# Tuning a minibinder against a Spiroplasma nitroreductase

The target is the oxygen-insensitive NAD(P)H nitroreductase of an unclassified Spiroplasma.

Target sequence: MAPCSLGIEVTNVVSITNQELKKKFADEVMLGWNQEKVKNASCIMLITGTNPSYLVSTEFLTKRLERVINQADDLEKAIKKYQTFLQQKEHFSAFVSEQAHIITSFITIQIADLRIGTTIMGGFDAKKYDELLAKHCTFDQGKYHTVLALALWYYDEDDDKATMPRVRIDFNEFAKIIK

Starting binder, the first baseline: SRRRRLRVNGRTVEVTADDLEVLALLAALRAAKLMRQDPDSVVQHIGEMSPRDIEELKRAVRR

This is the structural model for those sequences.
């Protein structure tokens, strides 16, 4: 099993339905039109990433790898191999962000299957979000950080009547077919 | 005491949280399953669902 394919979970999902906390996040953390989306949403989901210092820690890697490696000597060897590999990887923040966006894509597909409205929000002050989460709940900002937020609401048939015209780039601008 | 009943993979799950919170967590758990990720490692929760209700939902999705 390749070290990269061991299924190291580097992202987490956090749900916020407390209305006072949700309003505080909208007012203090979100930017622009995202403020109204958070205020009007029934639920906010945060997609968090694992901080680089925790990602390479023995504690984190043990928790992730012990589920698939039973032999103690093999587990220890795998942890050291992952630490060496991860310490050499450039742009740890970019890697974690990419994984967060991947799981978010799966989540939005499942949300659509459940007939729930959602929007992905990246325009917010992530540091302020992390500080508020650490203050109001068991969120360790030494280990985790916020990457994306999802606003969720029940789909309303009449929402389509308020839809603005959509503009898309031409296929040839988007793609090139090589025959 | 019972607030809401859901059918998940043919199993009835009883939860007390807001409907949309429950469905949002279900979506996250299904996404984790599709990605072959452990739901205990992926899903954290701040909302009104009790740890017991969260665990029942996790069990239903594993099925």
């Amino acid at each position: 099993m390749a070290p990269c394919s061991l299924g190291i979970e580097v992202t987490n999902v956090v749900s916020i339905t407390n209305q006072e906390l949700k309003k505080k996040f909208a007012d203090e953390v979100m930017l622009g039109w995202n403020q109204e989306k958070v205020k009007n949403a029934s639920c906010i989901m945060l997609i968090t990433g694992t901080n680089p210092s925790y990602l390479v820690s023995t504690e984190f890697l043990t928790k992730r790898l012990e589920r698939v490696i039973n032999q103690a000597d093999d587990l220890e060897k795998a942890i050291k191999k992952y630490q060496t590999f991860l310490q050499q990887k450039e742009h740890f923040s970019a890697f974690v962000s990419e994984q967060a966006h991947i799981i978010t894509s799966f989540i939005t597909i499942q949300i659509a299957d459940l007939r729930i409205g959602t929007t992905i929000m990246g325009g917010f002050d992530a540091k302020k979000y992390d500080e508020l989460l650490a203050k109001h709940c068991t969120f360790d900002q030494g280990k985790y950080h916020t990457v994306l937020a999802l606003a969720l609401w029940y789909y309303d048939e009449d929402d389509d009547k308020a839809t603005m015209p959509r503009v898309r780039i031409d296929f040839n601008e988007f793609a090139k077919i090589i025959k | 005491s019972r607030r809401r009943r859901l059918r998940v993979n043919g199993r009835t799950v009883e939860v007390t949280a807001d409907d949309l919170e429950v469905l949002a967590l279900l979506a996250a758990l299904r996404a984790a399953k599709l990605m072959r990720q452990d739901p205990d490692s992926v899903v954290q929760h701040i909302g009104e669902m009790s740890p017991r209700d969260i665990e029942e939902l996790k069990r239903a999705v594993r099925r």

Every structure and every verdict on binding here comes from prediction, not measurement.

## 1. Positions 27 and 31

The first mutant changes binder alanine 27 to leucine and alanine 31 to glutamate, and is predicted to be severely damaging. In the baseline, Ala27 rests against target Gln110 and Ile111, and Ala31 against target Phe106 and Ile107. The mutant has no reliable pose, perhaps because this largely nonpolar surface leaves little room for bulk or charge.

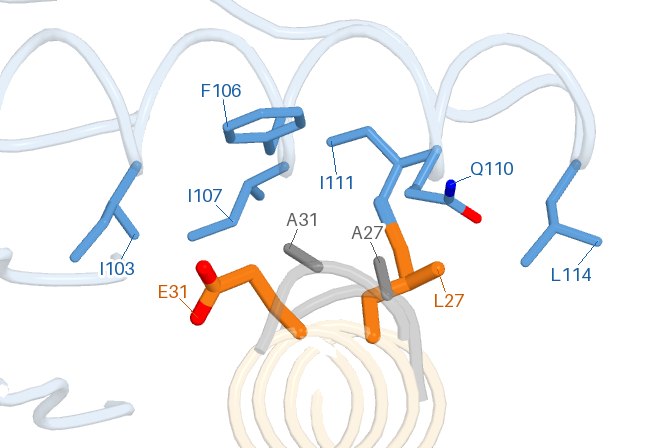
Alanine 27 to leucine and alanine 31 to glutamate (old side chains gray, new orange) near target Phe106, Ile107 and Gln110 (blue). The close-ups each come from a single predicted structure, whose polar contacts are dashed; the text counts only contacts that most of the models share.

## 2. Positions 25, 35 and 46

Mutating leucine 25 to phenylalanine, methionine 35 to glutamine and isoleucine 46 to leucine underperforms in silico. Binder Met35 lies against target Ile103 and Phe106, where a polar amide may suit less well. However, Ile46 also contacts target Val14 and Cys137, and the mutant's placement is uncertain.

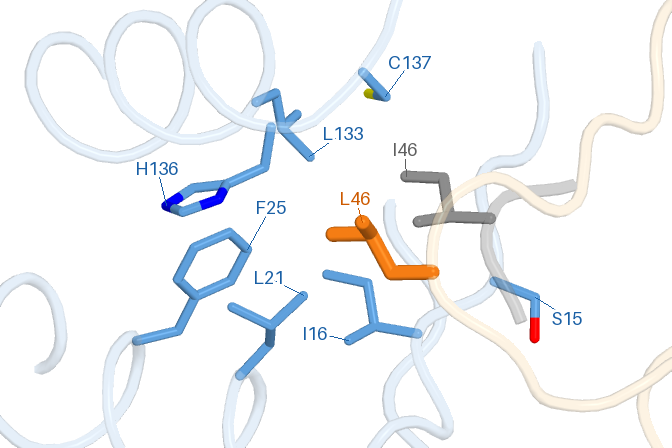
Isoleucine 46 to leucine near target Ile16, His136 and Cys137.

## 3. Positions 31 and 42

With alanine 31 to asparagine and valine 42 to asparagine, the modelled interaction gets much weaker. No dependable pose emerges. Asn31 would bring polarity against target Phe106 and Ile107, while Asn42 might unsettle the backbone hydrogen bond to target Val13, since asparagine favors extended conformations less than valine does.

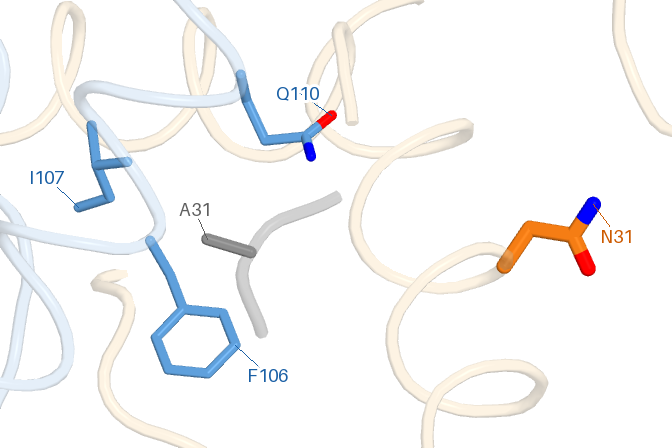
Alanine 31 to asparagine, overlaid on the baseline pose, near target Phe106, Ile107 and Gln110.

## 4. Positions 30 and 41

Changing arginine 30 to phenylalanine and serine 41 to lysine is disfavored by the calculation. Binder Arg30 leans on target Gln110, and Ser41 hydrogen-bonds to target Arg67. Lysine could repel that arginine, although the new contacts cannot be assigned.

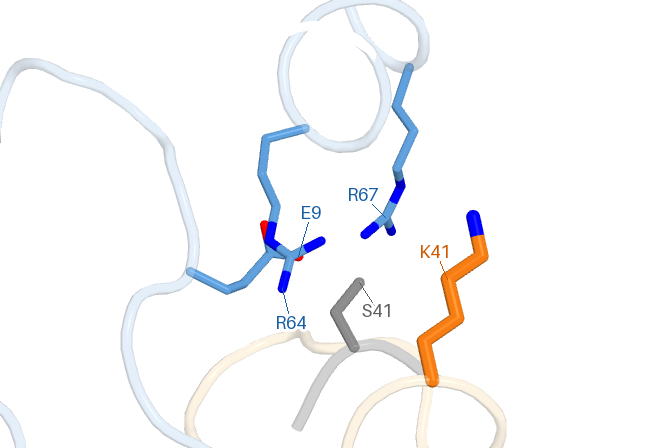
Serine 41 to lysine near target Glu9, Arg64 and Arg67.

## 5. Positions 30, 41 and 46

The mutant with arginine 30 to valine, serine 41 to alanine and isoleucine 46 to asparagine comes out behind in the prediction. Its pose is unresolved. Plausible costs include removing the hydroxyl beside target Arg67 and putting an amide against target Val14 and Cys137.

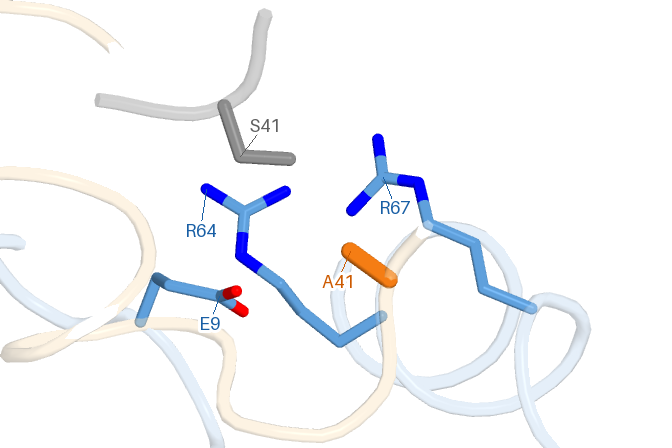
Serine 41 to alanine, overlaid on the baseline pose, near target Glu9, Arg64 and Arg67.

## 6. Positions 21, 38 and 41

Together, glutamate 21 to leucine, aspartate 38 to glutamate and serine 41 to aspartate are predicted to be highly damaging. Binder Glu21 hydrogen-bonds to target Thr17, which leucine's side chain cannot do. Asp38 and Ser41 both engage target Arg67, where geometry may matter more than added negative charge, but there is no trustworthy pose to check.

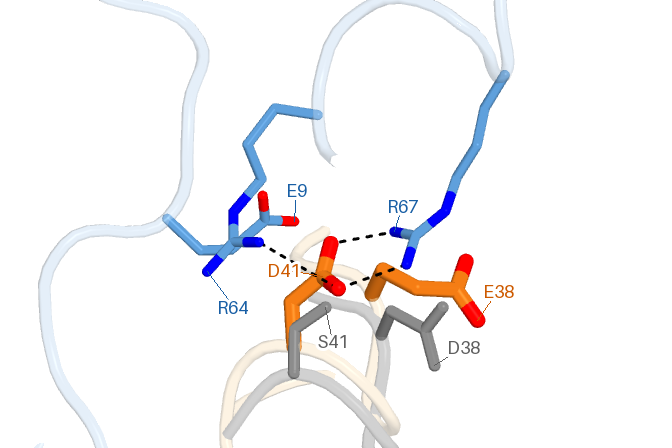
Serine 41 to aspartate and aspartate 38 to glutamate near target Glu9, Arg64 and Arg67.

## 7. Positions 20, 25 and 34

The modelled interaction gets weaker with leucine 20 to isoleucine, leucine 25 to alanine and leucine 34 to tyrosine. Binder Leu20 nestles among target Ile116, Leu152, Trp153 and Tyr154, and Leu34 meets target Phe106. The mutant cannot be placed confidently; altered branching at 20 or a larger ring at 34 may fit poorly.

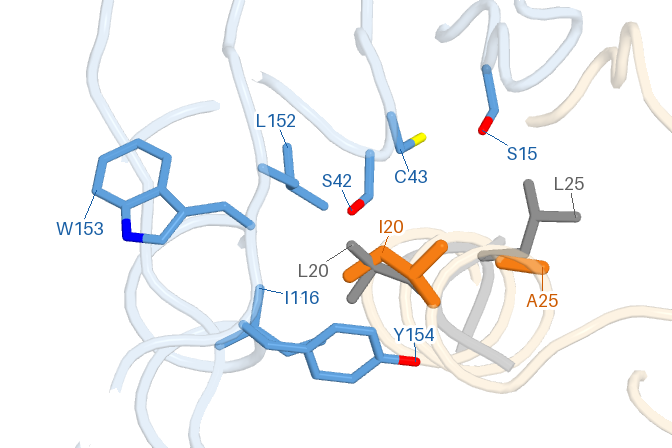
Leucine 20 to isoleucine and leucine 25 to alanine with target Ser15, Ile116 and Trp153.

## 8. Positions 20, 30 and 46

Combining leucine 20 to valine, arginine 30 to histidine and isoleucine 46 to aspartate underperforms in silico. Valine would reach less far toward target Leu152 and Trp153, and aspartate would put charge beside target Val14. Without a firm pose, both explanations remain conjecture.

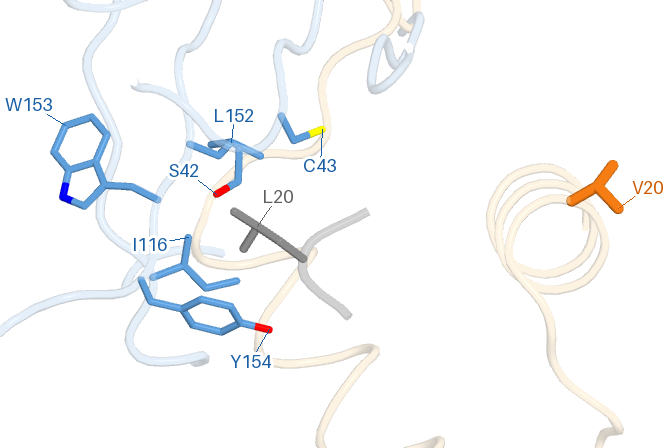
Leucine 20 to valine, overlaid on the baseline pose, near target Ile116, Leu152 and Trp153.

## 9. Positions 18, 19 and 45

Mutating aspartate 18 to proline, aspartate 19 to proline and histidine 45 to tryptophan is predicted to be advantageous. His45 only grazes target Ser15, whereas the broader Trp45 lies against target Ser15 and Met45. Binder Asp40 gains a salt bridge to target Arg67, and Ser41 engages target Arg64, although Ile46 loses its backbone bond to target Ser15. The prolines hardly contact the target but may stiffen the start of the first helix. All three mutations enter the baseline, their contributions unseparated.

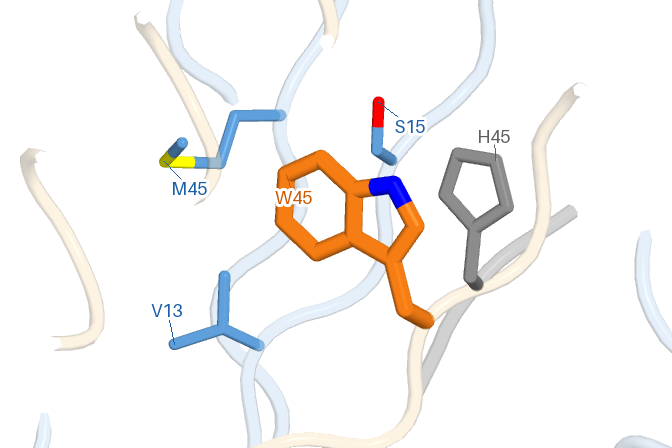
Histidine 45 to tryptophan near target Val13, Ser15 and Met45.

## 10. Positions 38, 42 and 44

The calculation strongly disfavors aspartate 38 to leucine, valine 42 to asparagine and glutamine 44 to histidine. Leucine cannot keep the salt bridge to target Arg67. Binder Val42 and Gln44 both pair with the backbone of target Val13, so the lack of a credible pose may also reflect disturbed strand pairing.

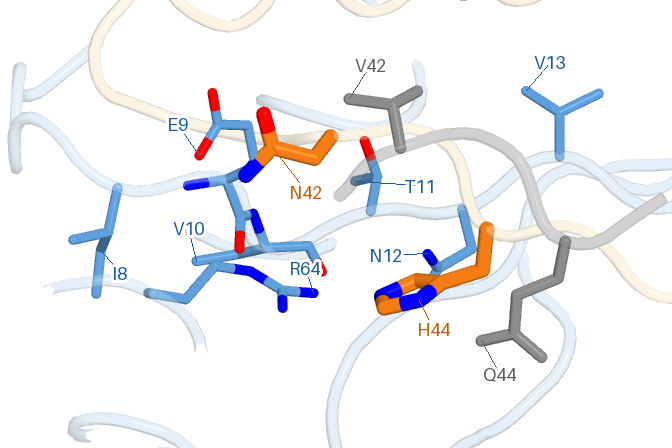
Glutamine 44 to histidine and valine 42 to asparagine, overlaid on the baseline pose, near target Asn12 and Val13.

## 11. Positions 20 and 37

With leucine 20 to methionine and glutamine 37 to methionine, the mutant comes out ahead in the prediction. Met20 keeps leucine's neighbors and its backbone bond to target Tyr154, and Met37 still touches target Glu9. Binder Ala24 replaces Trp45 against target Met45, while Asp40 loses its salt bridge. These contacts do not clearly explain the gain, though flexible methionine may fit more comfortably. Both mutations are carried forward.

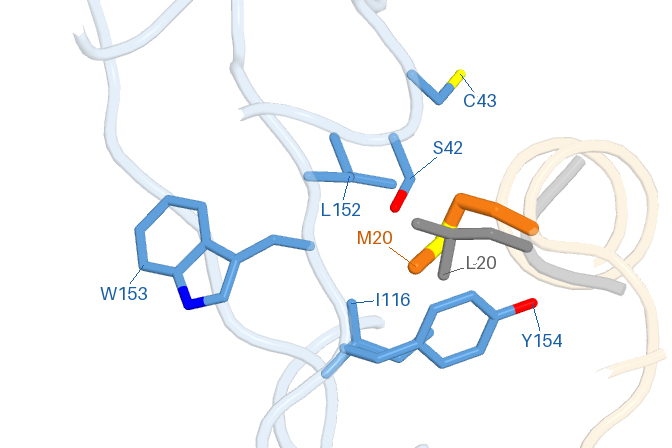
Leucine 20 to methionine near target Ile116, Leu152, Trp153 and Tyr154.

## 12. Positions 23, 44 and 46

Changing leucine 23 to serine, glutamine 44 to serine and isoleucine 46 to alanine makes the modelled interaction far weaker. All three side chains shrink, and the pose becomes uncertain. Nonpolar contact is probably lost where Leu23 meets target Ile116 and Ile46 meets target Val14 and Cys137.

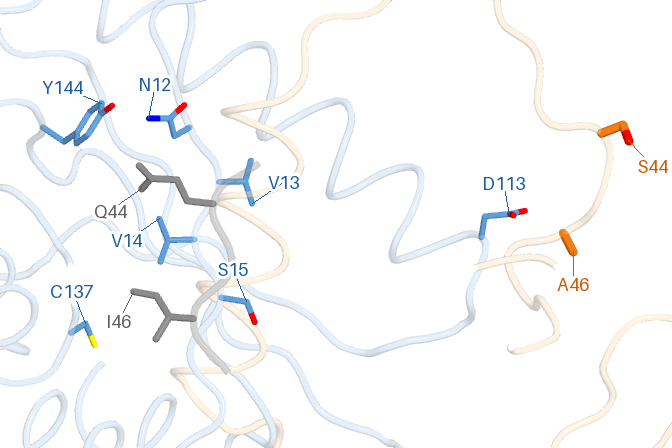
Glutamine 44 to serine and isoleucine 46 to alanine, overlaid on the baseline pose, near target Val13, Val14 and Cys137.

## 13. Positions 24, 27 and 48

The mutant carrying alanine 24 to glutamine, alanine 27 to glycine and glutamate 48 to arginine underperforms badly in silico. The two alanines sit against target Met45 and Gln110, respectively. Glutamine may crowd the first site and glycine may loosen the binder helix, but no reliable structure distinguishes these possibilities.

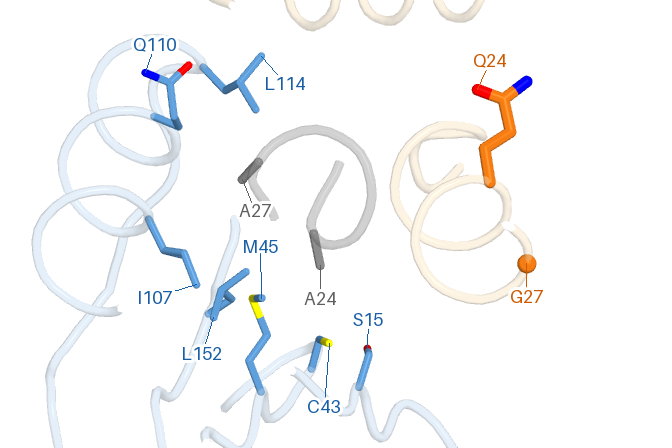
Alanine 24 to glutamine and alanine 27 to glycine, overlaid on the baseline pose, near target Met45 and Gln110.

## 14. Positions 21, 23 and 59

The combination of glutamate 21 to glutamine, leucine 23 to phenylalanine and arginine 59 to glutamate is favored by the calculation. Gln21 trades a hydrogen bond to target Thr17 for bonds to target Ser15, including its backbone; an amide can donate hydrogen bonds, unlike a carboxylate. Phe23 extends leucine's contact with target Ile116 to Leu114 and Tyr154, a hydrophobic patch suited to a ring. Glu59 makes no lasting target contact.

Elsewhere, binder Gln44 gains target Thr48, Phe139 and Tyr144 as partners, while Ile46 leaves target Val14 and Cys137. No mutation can be credited alone, and all three join the baseline.

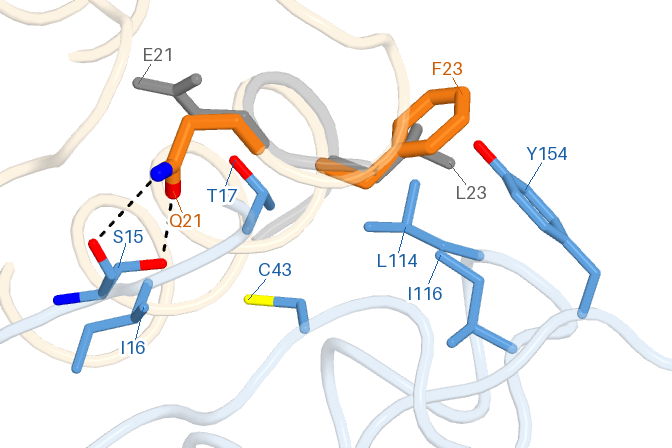
Glutamate 21 to glutamine and leucine 23 to phenylalanine with target Ser15, Thr17, Leu114, Ile116 and Tyr154.

## 15. Positions 34 and 44

Mutating leucine 34 to glutamine and glutamine 44 to phenylalanine comes out far behind in the prediction. Gln34 still touches target Phe106 and adds a hydrogen bond to target Gln110. Phe44, however, keeps none of glutamine's steady contacts, including the bonds to target Val13 and Thr48, and binder Gln21 releases target Ser15. These losses probably outweigh the gains.

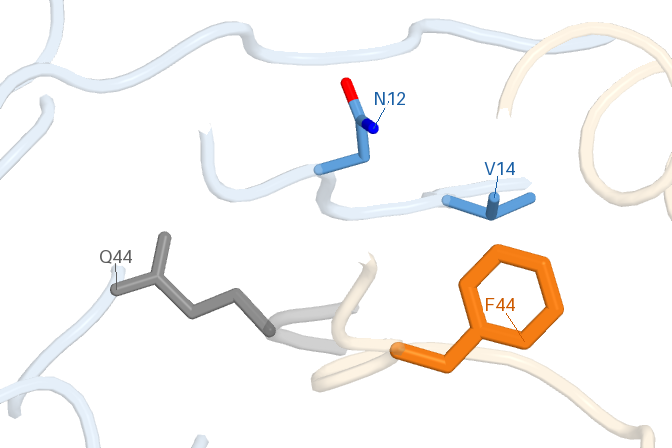
Glutamine 44 to phenylalanine, with the baseline binder overlaid on the new pose, near target Asn12 and Val14.

## 16. Positions 21, 28 and 30

Changing glutamine 21 to glutamate, alanine 28 to glutamine and arginine 30 to threonine is predicted to be very damaging. The reversion removes the amide bonded to target Ser15, Gln28 may crowd target Val13, and threonine suits helices less than arginine. The mutant's own contacts remain undetermined.

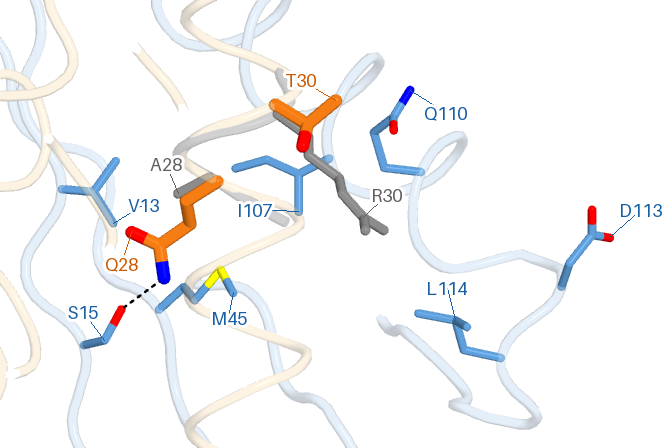
Alanine 28 to glutamine and arginine 30 to threonine near target Val13, Met45 and Gln110.

## 17. Positions 23 and 30

The modelled interaction gets much weaker with phenylalanine 23 to isoleucine and arginine 30 to tyrosine. Ile23 retains target Ile116 but loses Leu114 and Tyr154, while Tyr30 still meets target Gln110. Binder Gln21 also parts from target Ser15, suggesting that the disturbance spreads beyond the mutated sites.

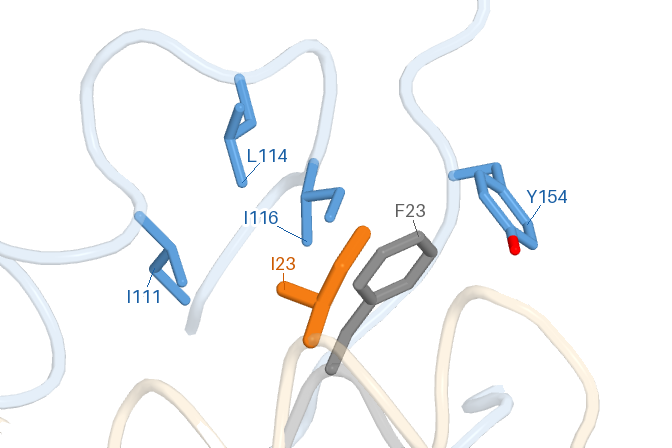
Phenylalanine 23 to isoleucine near target Leu114, Ile116 and Tyr154.

## 18. Positions 31 and 48

Pairing alanine 31 to leucine with glutamate 48 to tyrosine is heavily disfavored by the calculation. No convincing pose results. Even a nonpolar residue may be too large against target Phe106 and Ile107, although replacing Glu48 also risks its hydrogen bond to target Thr17.

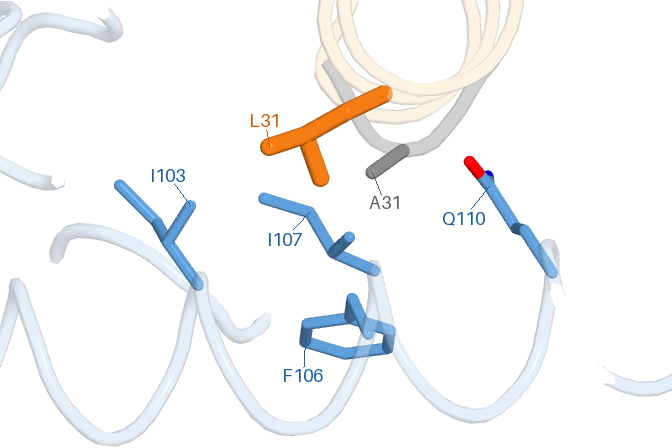
Alanine 31 to leucine near target Ile103, Phe106, Ile107 and Gln110.

## What the target asks of a binder

The best design is mutant 14, which also carries the mutations of mutants 9 and 11. It comes out far ahead of the starting binder in the prediction, with a confidently modelled interface.

Final sequence: SRRRRLRVNGRTVEVTAPPMQVFALLAALRAAKLMRMDPDSVVQWIGEMSPRDIEELKEAVRR

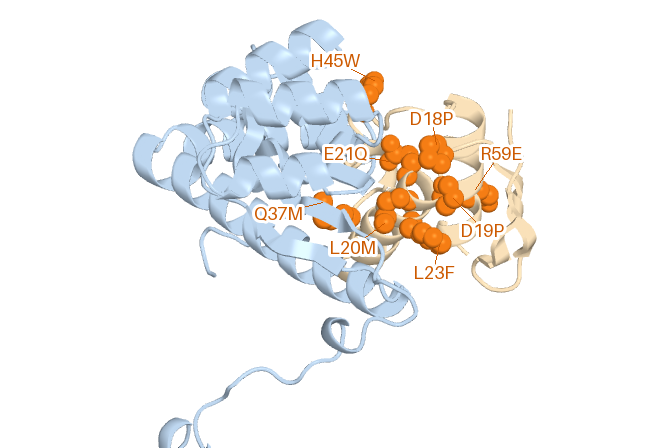
The final complex, with the target pale blue, the binder pale orange and side chains that differ from the start as orange spheres.

Along the binder's first helix, the predictions favor a flexible hydrophobic residue such as Met20 beside target Leu152 and Trp153, an amide at 21 for target Ser15, and an aromatic ring at 23 over target Leu114, Ile116 and Tyr154. They favor keeping small alanines at 24, 27, 28 and 31, Arg30 against target Gln110, and nonpolar Leu34 and Met35 against target Phe106.

In the following loop, the favored design sets Met37 against target Glu9 and Ile103, and holds target Arg67 with acidic Asp38 and small, polar Ser41. Binder Val42, Gln44, Trp45 and Gly47 pair through their backbones with the target strand at Val13 and Ser15. Gln44 adds a hydrogen bond to target Thr48, and Trp45 supplies broad packing.

Because every mutant combines changes, these preferences are inferences. The predictions argue against enlarging the alanines, shrinking the hydrophobic residues at 20 and 23, and disturbing the loop's strand pairing or its polar contacts with target Arg67.